The target is the Phasin domain-containing protein from Acetobacter.

Target sequence: MGNLPEGMPARTFSPMLAGLPPAVQETAETMRRQAIWMRQSERMAFQRDDVKTAQMFGDHAEDAELKLREYLLPFVAARDAAPMTLPANVVLFPGVRS

Starting binder sequence: MDYAKLSPEVKKANKALGELMEKAFNLAEEGKLTKKRLKKIEKAALKSLKKMKKAAEKDNEKELEKIMKTMVKKVFKMIKSQ

Here is the predicted structure of the unmutated complex.
């Protein structure tokens, strides 16, 4: 996990997985990896001034990120509706206040 | 496509593809993969993503798996041939 590419989705995503069923975490991690490489492709294409390629990867990345969020939403909602234990959520949500 | 409903083989191929693309970016940043070669890999990836979208719209999981496995092999060859 340590040398993940920079990206807001990866940072926000890790805290959201805590406490979810293992199968859900596994699926979400696979979906996250897809979004990450698309964002890397977008970034590299921008560095080459290939704006069209960058926009195409950006569109794919946005779609993958949306699908991941839509997949996770009901599980996160269910977890958060049962707050008898919030293990490590304090650790995993560092001051997002900024 | 609802990734949660995909077969384990499709999910495995997708993971392998992600790992290969990350490797290609690392090699490119290290100067071990030319920008031209990376652009070819990305172009092949975009073509495959378009085909995957069409297969997913038709609910054709077997075609989706085939496209992903082919993409993995193609990207691997493009990295290795550099």
């Amino acid at each position: 996990m340590g040398n993940l590419p920079e990206g807001m989705p990866a940072r926000t995503f890790s805290p959201m997985l805590a406490g979810l069923p293992p199968a859900v975490q596994e699926t979400a991690e696979t979906m996250r990896r897809q979004a990450i490489w698309m964002r890397q492709s977008e970034r590299m294409a921008f560095q080459r001034d290939d704006v069209k390629t960058a926009q195409m990867f950006g569109d794919h990345a946005e779609d993958a990120e949306l699908k991941l969020r839509e997949y996770l939403l009901p599980f996160v909602a269910a977890r958060d509706a049962a707050p008898m234990t919030l293990p490590a959520n304090v650790v995993l949500f560092p001051g997002v206040r900024s | 496509m609802d990734y949660a409903k995909l077969s384990p083989e499709v999910k495995k191929a997708n993971k392998a593809l992600g790992e290969l693309m990350e490797k290609a970016f690392n090699l490119a940043e290290e100067g071990k993969l030319t920008k031209k070669r990376l652009k070819k890999i990305e172009k092949a990836a975009l073509k495959s993503l378009k085909k995957m979208k069409k297969a997913a719209e038709k609910d054709n999981e077997k075609e989706l798996e085939k496209i992903m496995k082919t993409m993995v092999k193609k990207v691997f060859k493009m990295i290795k041939s550099q």

All structures and outcomes are computed rather than measured, with each effect resting on how a structure prediction rates the interface.

## Mutant 1: M21Q

The change M21Q, in the binder's first helix, gives a mutant predicted to bind much more weakly than the starting design. Met21 lies against target Trp37, whereas with Gln21 the binder cannot be placed reliably on the target. Glutamine is similar in length to methionine but ends in a polar amide, which suggests that the tryptophan ring needs a nonpolar partner here. The starting design remains the incumbent, the best design so far.

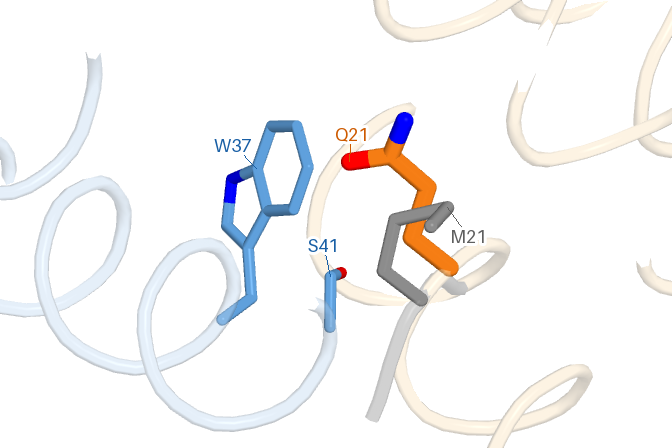
M21Q beside target Trp37 and Ser41, with the old side chain in gray, the new one in orange and target residues in blue. These views use one predicted model apiece and draw its polar contacts as dashes; the text counts only contacts that most of the models share.

## Mutant 2: E42L

With E42L in its second helix, the binder is predicted to bind more tightly. Glu42 forms a salt bridge with target Arg48 and touches target Phe57. Leu42 gives up the bridge, keeps Phe57 and also meets target Ser41, Met44 and Ala45, a largely nonpolar patch that probably suits leucine better than a carboxylate. Among the shifts elsewhere, binder Tyr3 replaces binder Asn14 as a hydrogen-bond partner of target Gln34, and binder Lys11 gains a salt bridge with target Glu26. E42L is carried forward.

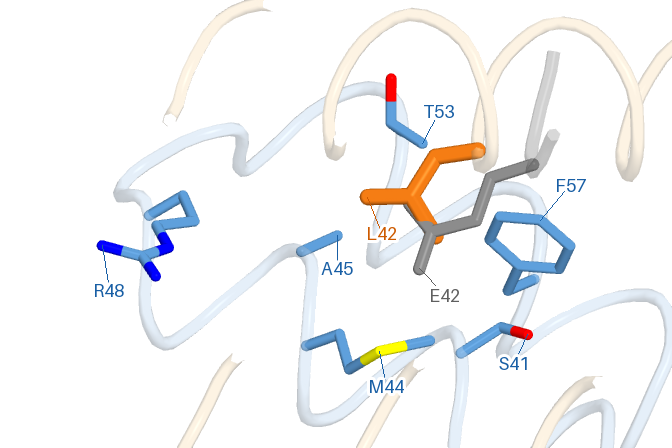
E42L among target Ser41, Met44, Ala45, Arg48 and Phe57.

## Mutant 3: L49M

Adding L49M, further along the second helix, yields a design predicted to bind more tightly than the incumbent. Leu49 and Met49 contact the same target residues, Trp37, Met38, Phe57 and His60, so the partners alone do not explain the gain. The flexible, unbranched methionine may fit this aromatic-rich pocket more closely. Binder Asn14 also recovers its hydrogen bond to target Gln34, while binder Leu42 loses touch with target Phe57. The incumbent now carries E42L and L49M.

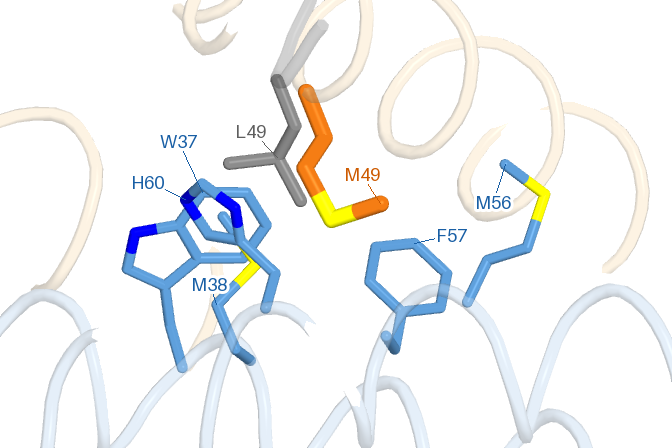
L49M with target Trp37, Met38, Phe57 and His60.

## Mutant 4: F25D

Much weaker binding is predicted for F25D, in the first helix. Phe25 rests against target Gln40 and Met44, and Asp25 keeps both neighbors while adding a salt bridge to target Arg43. That bridge apparently cannot make up for the broad nonpolar face of the ring, and a carboxylate beside methionine may be costly to strip of water. Binder Met52 also loses contact with target Trp37. Phe25 is retained.

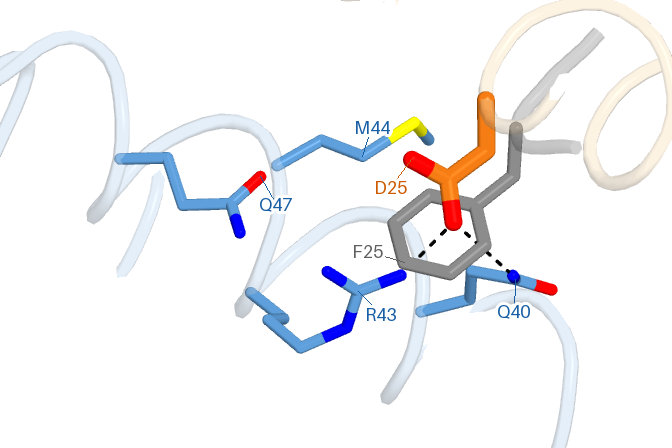
F25D near target Gln40, Arg43, Met44 and Gln47.

## Mutant 5: A4L

The A4L mutant, altered in the binder's N-terminal loop, is predicted to bind far more weakly. Ala4 only grazes target Thr27 and Tyr71, whereas Leu4 settles against Tyr71. Other contacts appear as well, including one between binder Asn14 and target Thr30. These gains do not account for the outcome, and they show that added contact need not improve a prediction. The change is dropped.

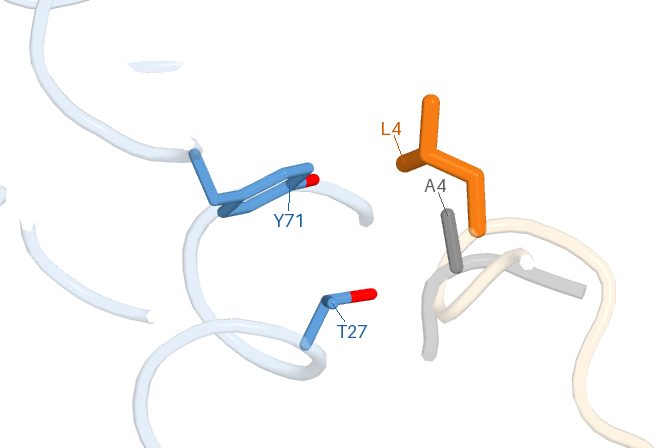
A4L alongside target Thr27 and Tyr71.

## Mutant 6: K11L

K11L, early in the first helix, greatly weakens predicted binding. In the incumbent, Lys11 makes only marginal contact with target Glu26 and Thr30, while Leu11 leans on Thr30. The lysine is within reach of Glu26, as its salt bridge in mutant 2 shows, so the loss may reflect an electrostatic attraction that leucine cannot supply. The incumbent stands.

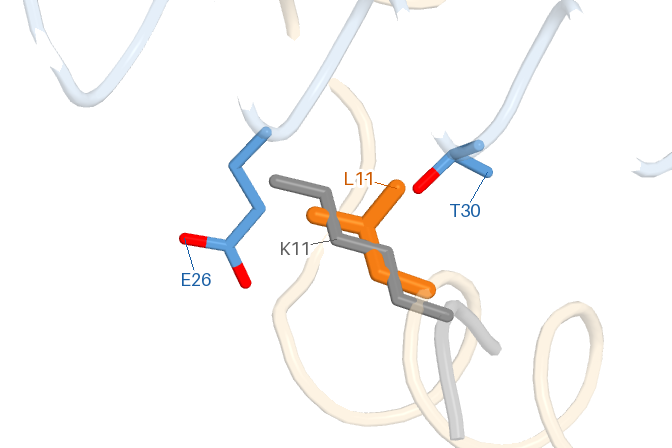
K11L next to target Glu26 and Thr30.

## Mutant 7: K15E

Reversing a first-helix charge with K15E produces a binder expected to bind much more weakly. Lys15 lies against target Arg33, bringing like charges together. Glu15 removes that apparent repulsion and still touches Arg33, but forms no salt bridge with it. The contacts leave this result unexplained, and they caution against assuming that every like-charge pair needs repair. Lys15 stays.

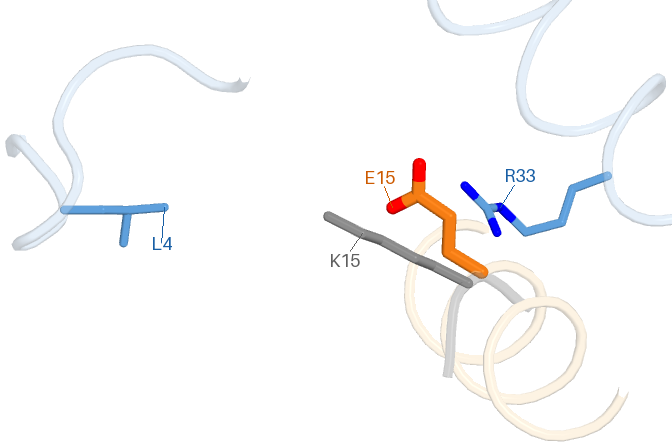
K15E with target Arg33 and Leu4.

## Mutant 8: K11V

When the first helix carries K11V, the design is predicted to bind far more weakly than the incumbent. Val11 sits against target Glu26, which Lys11 only brushes, but offers it no complementary charge. Binder Lys39 and Lys50 also lose their respective contacts with target Arg48 and Met56. Leucine and valine differ in shape and helix preference yet fare alike, which points to loss of the charged lysine as the shared cause. K11V is not kept.

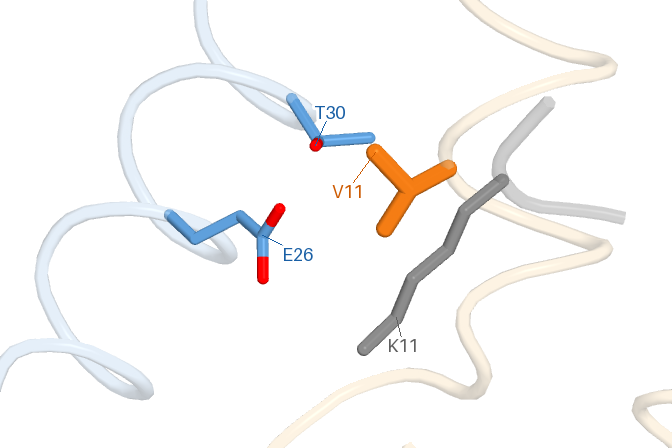
K11V beside target Glu26 and Thr30.

## Mutant 9: E22R

For E22R, in the first helix, the prediction is much weaker binding. Glu22 has only a glancing contact with target Gln40, yet with Arg22 no dependable arrangement of the complex emerges. In the starting design, Glu22 forms a salt bridge with target Arg33, and the same target helix also bears Arg43 and Arg48. A positive charge may therefore be poorly tolerated here, although the incumbent's direct contacts do not establish this. Glu22 is retained.

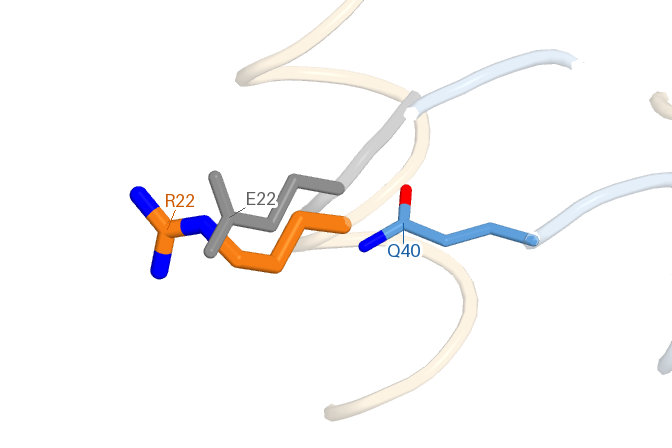
E22R near target Gln40, with the mutant laid onto the incumbent's pose.

## Mutant 10: L17E

The first-helix mutant L17E is predicted to bind about as tightly as the incumbent. Leu17 lies along target Trp37. Glu17 preserves this contact and adds hydrogen bonds to target Gln34 and Trp37, while binder Tyr3 loses its own bond to Gln34. The new bonds may simply offset that loss and the cost of partly burying a charge. The incumbent keeps Leu17.

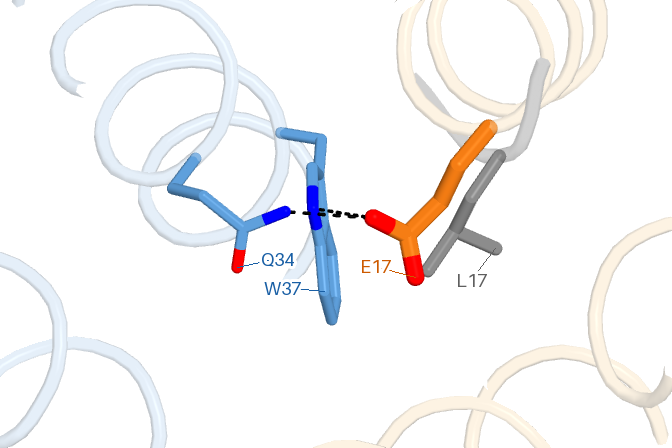
L17E with target Gln34 and Trp37.

## Mutant 11: E22K

A binder with E22K in its first helix is predicted to bind much more weakly. The light contact between Glu22 and target Gln40 gives way to a complex too uncertain for contacts to be assigned. Because lysine behaves as arginine does, the charge reversal they share is a likelier cause than the shape of either side chain. The change is discarded.

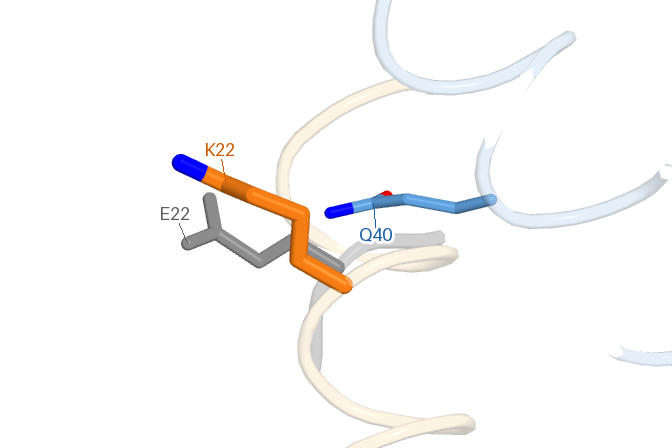
E22K beside target Gln40, with the mutant superimposed on the incumbent's pose.

## Mutant 12: N14S

N14S shortens a side chain in the first helix, and the mutant is predicted to bind more weakly. Asn14 hydrogen-bonds to the backbone of target Thr30 and to target Gln34, against which it also nestles. Ser14 still hydrogen-bonds to Gln34 but loses both the close packing and the link to Thr30. Asparagine's longer amide seems better able to span this turn of the target helix, and it remains in the incumbent.

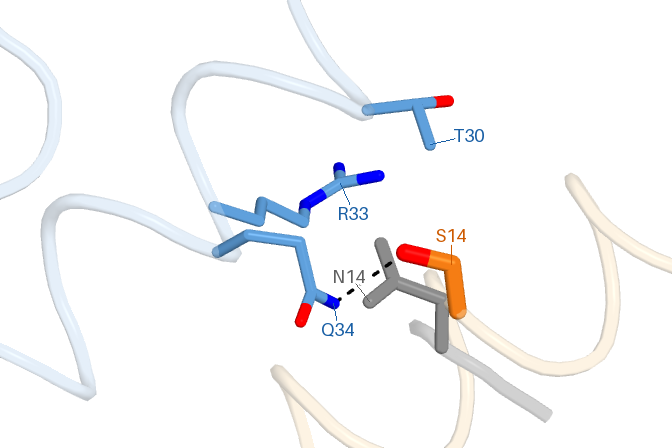
N14S near target Thr30, Arg33 and Gln34.

## Mutant 13: L38A

L38A shortens a side chain in the second helix, giving a design predicted to bind more tightly. Leu38 contacts target Met44 and Arg48, whereas Ala38 reaches only Arg48. Elsewhere, binder Ala28 now meets target Met44, binder Glu22 closes on target Gln40, and binder Leu42 regains target Phe57. The positive charges of binder Lys39 and target Arg48 also separate, although binder Lys50 loses target Met56. Removing bulk plausibly lets the helices settle more comfortably around Met44. L38A joins E42L and L49M in the incumbent.

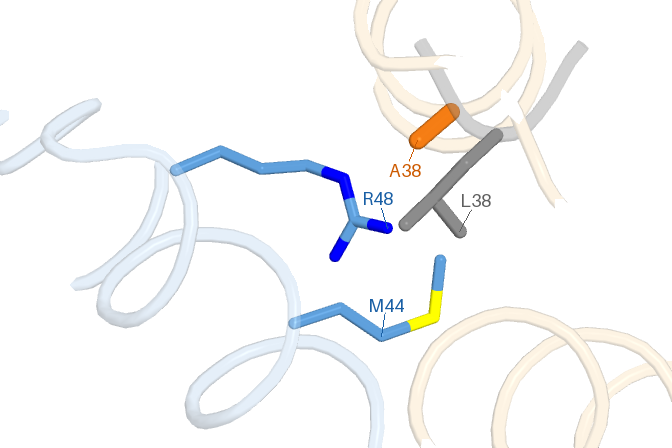
L38A alongside target Met44 and Arg48.

## Mutant 14: A4E

Predicted binding is essentially unchanged by A4E in the N-terminal loop. Ala4 scarcely reaches target Thr27 and Tyr71, while Glu4 contacts both and hydrogen-bonds to Tyr71. A bond made from a loop may gain little over bonding to water. The contrast with A4L suggests that polar bulk is better tolerated here than nonpolar bulk, though the changes are made on different incumbents. Ala4 stays.

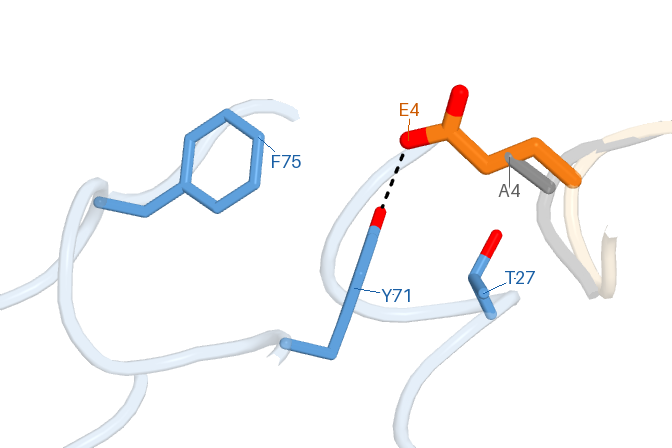
A4E with target Thr27, Tyr71 and Phe75.

## Mutant 15: F25Y

With F25Y in the first helix, the design is expected to bind about as tightly as before. Phe25 in the current incumbent covers target Gln40, Arg43 and Met44, and Tyr25 does the same while adding a hydrogen bond to Arg43. Taken with F25D, this implies that the aromatic ring supplies most of the benefit and that a polar link to Arg43 adds little. The change is not adopted.

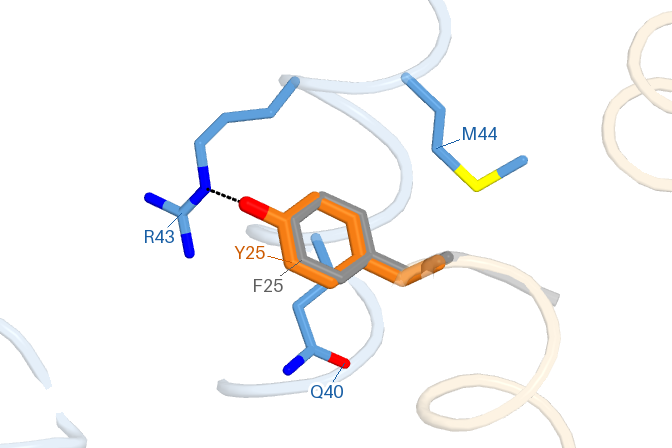
F25Y next to target Gln40, Arg43 and Met44.

## Mutant 16: E22K

E22K, now made on the incumbent containing L38A, is again predicted to make the design bind far more weakly. Glu22 here sits directly against target Gln40, and the Lys22 mutant has no reliable docked position. Sensitivity to a positive residue thus persists after the repacking around target Met44, consistent with an electrostatic cause. The incumbent is unchanged.

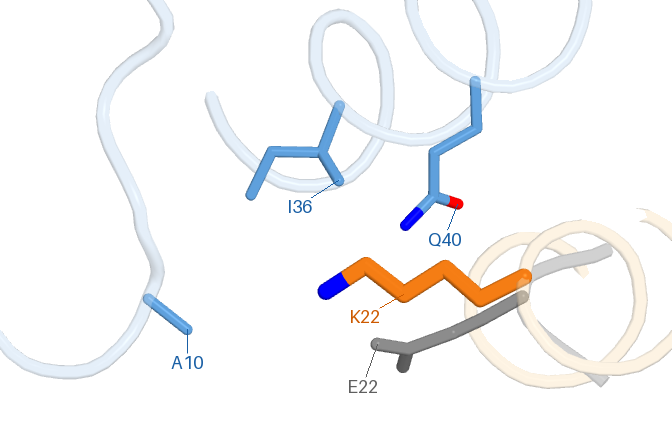
E22K overlaid on the incumbent's pose, with target Ala10, Ile36 and Gln40.

## Mutant 17: L6F

Weaker binding is predicted for L6F, in the N-terminal loop. Leu6 just skims target Thr30, and Phe6 finds no consistent partner on the target. So small a difference in contact does not readily explain the decline, although the larger ring might disturb the loop's own conformation. Leu6 is retained.

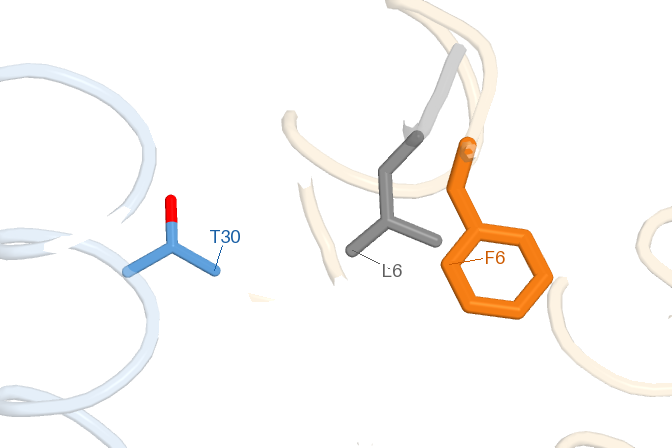
L6F near target Thr30.

## Mutant 18: L17W

The first-helix change L17W leaves predicted binding about the same. Trp17 lies against target Trp37, as Leu17 does. Binder Met71, in the third helix, loses its contact with Trp37, and binder Tyr3 trades its hydrogen bond to target Gln34 for contact with target Thr30. The larger ring appears to redistribute contacts without net benefit, and the incumbent stands.

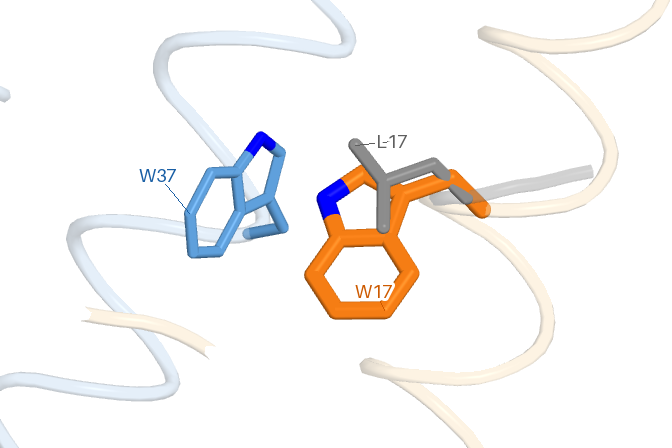
L17W beside target Trp37.

## Final design

The best design overall combines L38A, E42L and L49M. It is predicted to bind much more tightly than the starting design, and its interface is modelled with confidence.

Final binder sequence: MDYAKLSPEVKKANKALGELMEKAFNLAEEGKLTKKRAKKILKAALKSMKKMKKAAEKDNEKELEKIMKTMVKKVFKMIKSQ

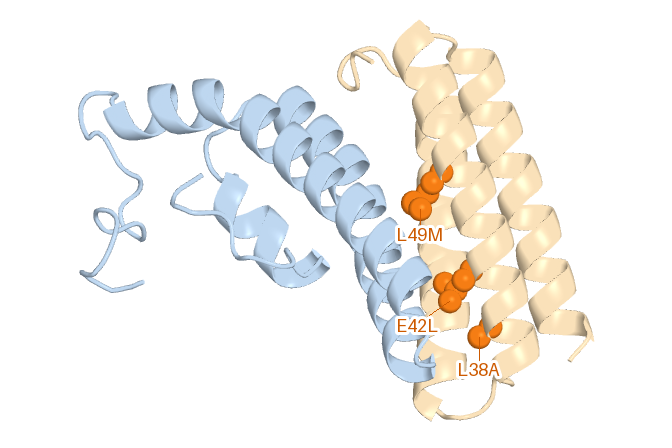
The whole final complex, with the target in pale blue, the binder in pale orange and the side chains changed by L38A, E42L and L49M as orange spheres.

## What the predictions favor

The predictions favor a binder that presents a nonpolar face to the target helices bearing Trp37, Met44 and Phe57. On the binder's second helix, this means leucine rather than glutamate at position 42, a flexible methionine at 49 and a small side chain at 38. On its first helix, it means methionine at 21 against target Trp37 and an aromatic ring, phenylalanine or tyrosine, at 25 over target Gln40 and Met44.

Around this core, the favored binder residues are polar: Asn14 linking target Thr30 and Gln34, Lys11 opposite target Glu26, and Glu22 beside target Gln40. Lysine is also preferred to glutamate at binder position 15, despite the nearby target Arg33. Binder position 17 is permissive, accepting leucine, glutamate or tryptophan about equally.

The changes to avoid in the binder are glutamine at 21, aspartate at 25, a positive charge at 22, aliphatic replacements at 11, serine at 14, and larger nonpolar residues at loop positions 4 and 6. Extra hydrogen bonds or salt bridges from positions 4, 17 and 25 bring no predicted gain. The computed improvements come from adjusting the size and shape of nonpolar side chains on the second helix, including one that replaces a charge.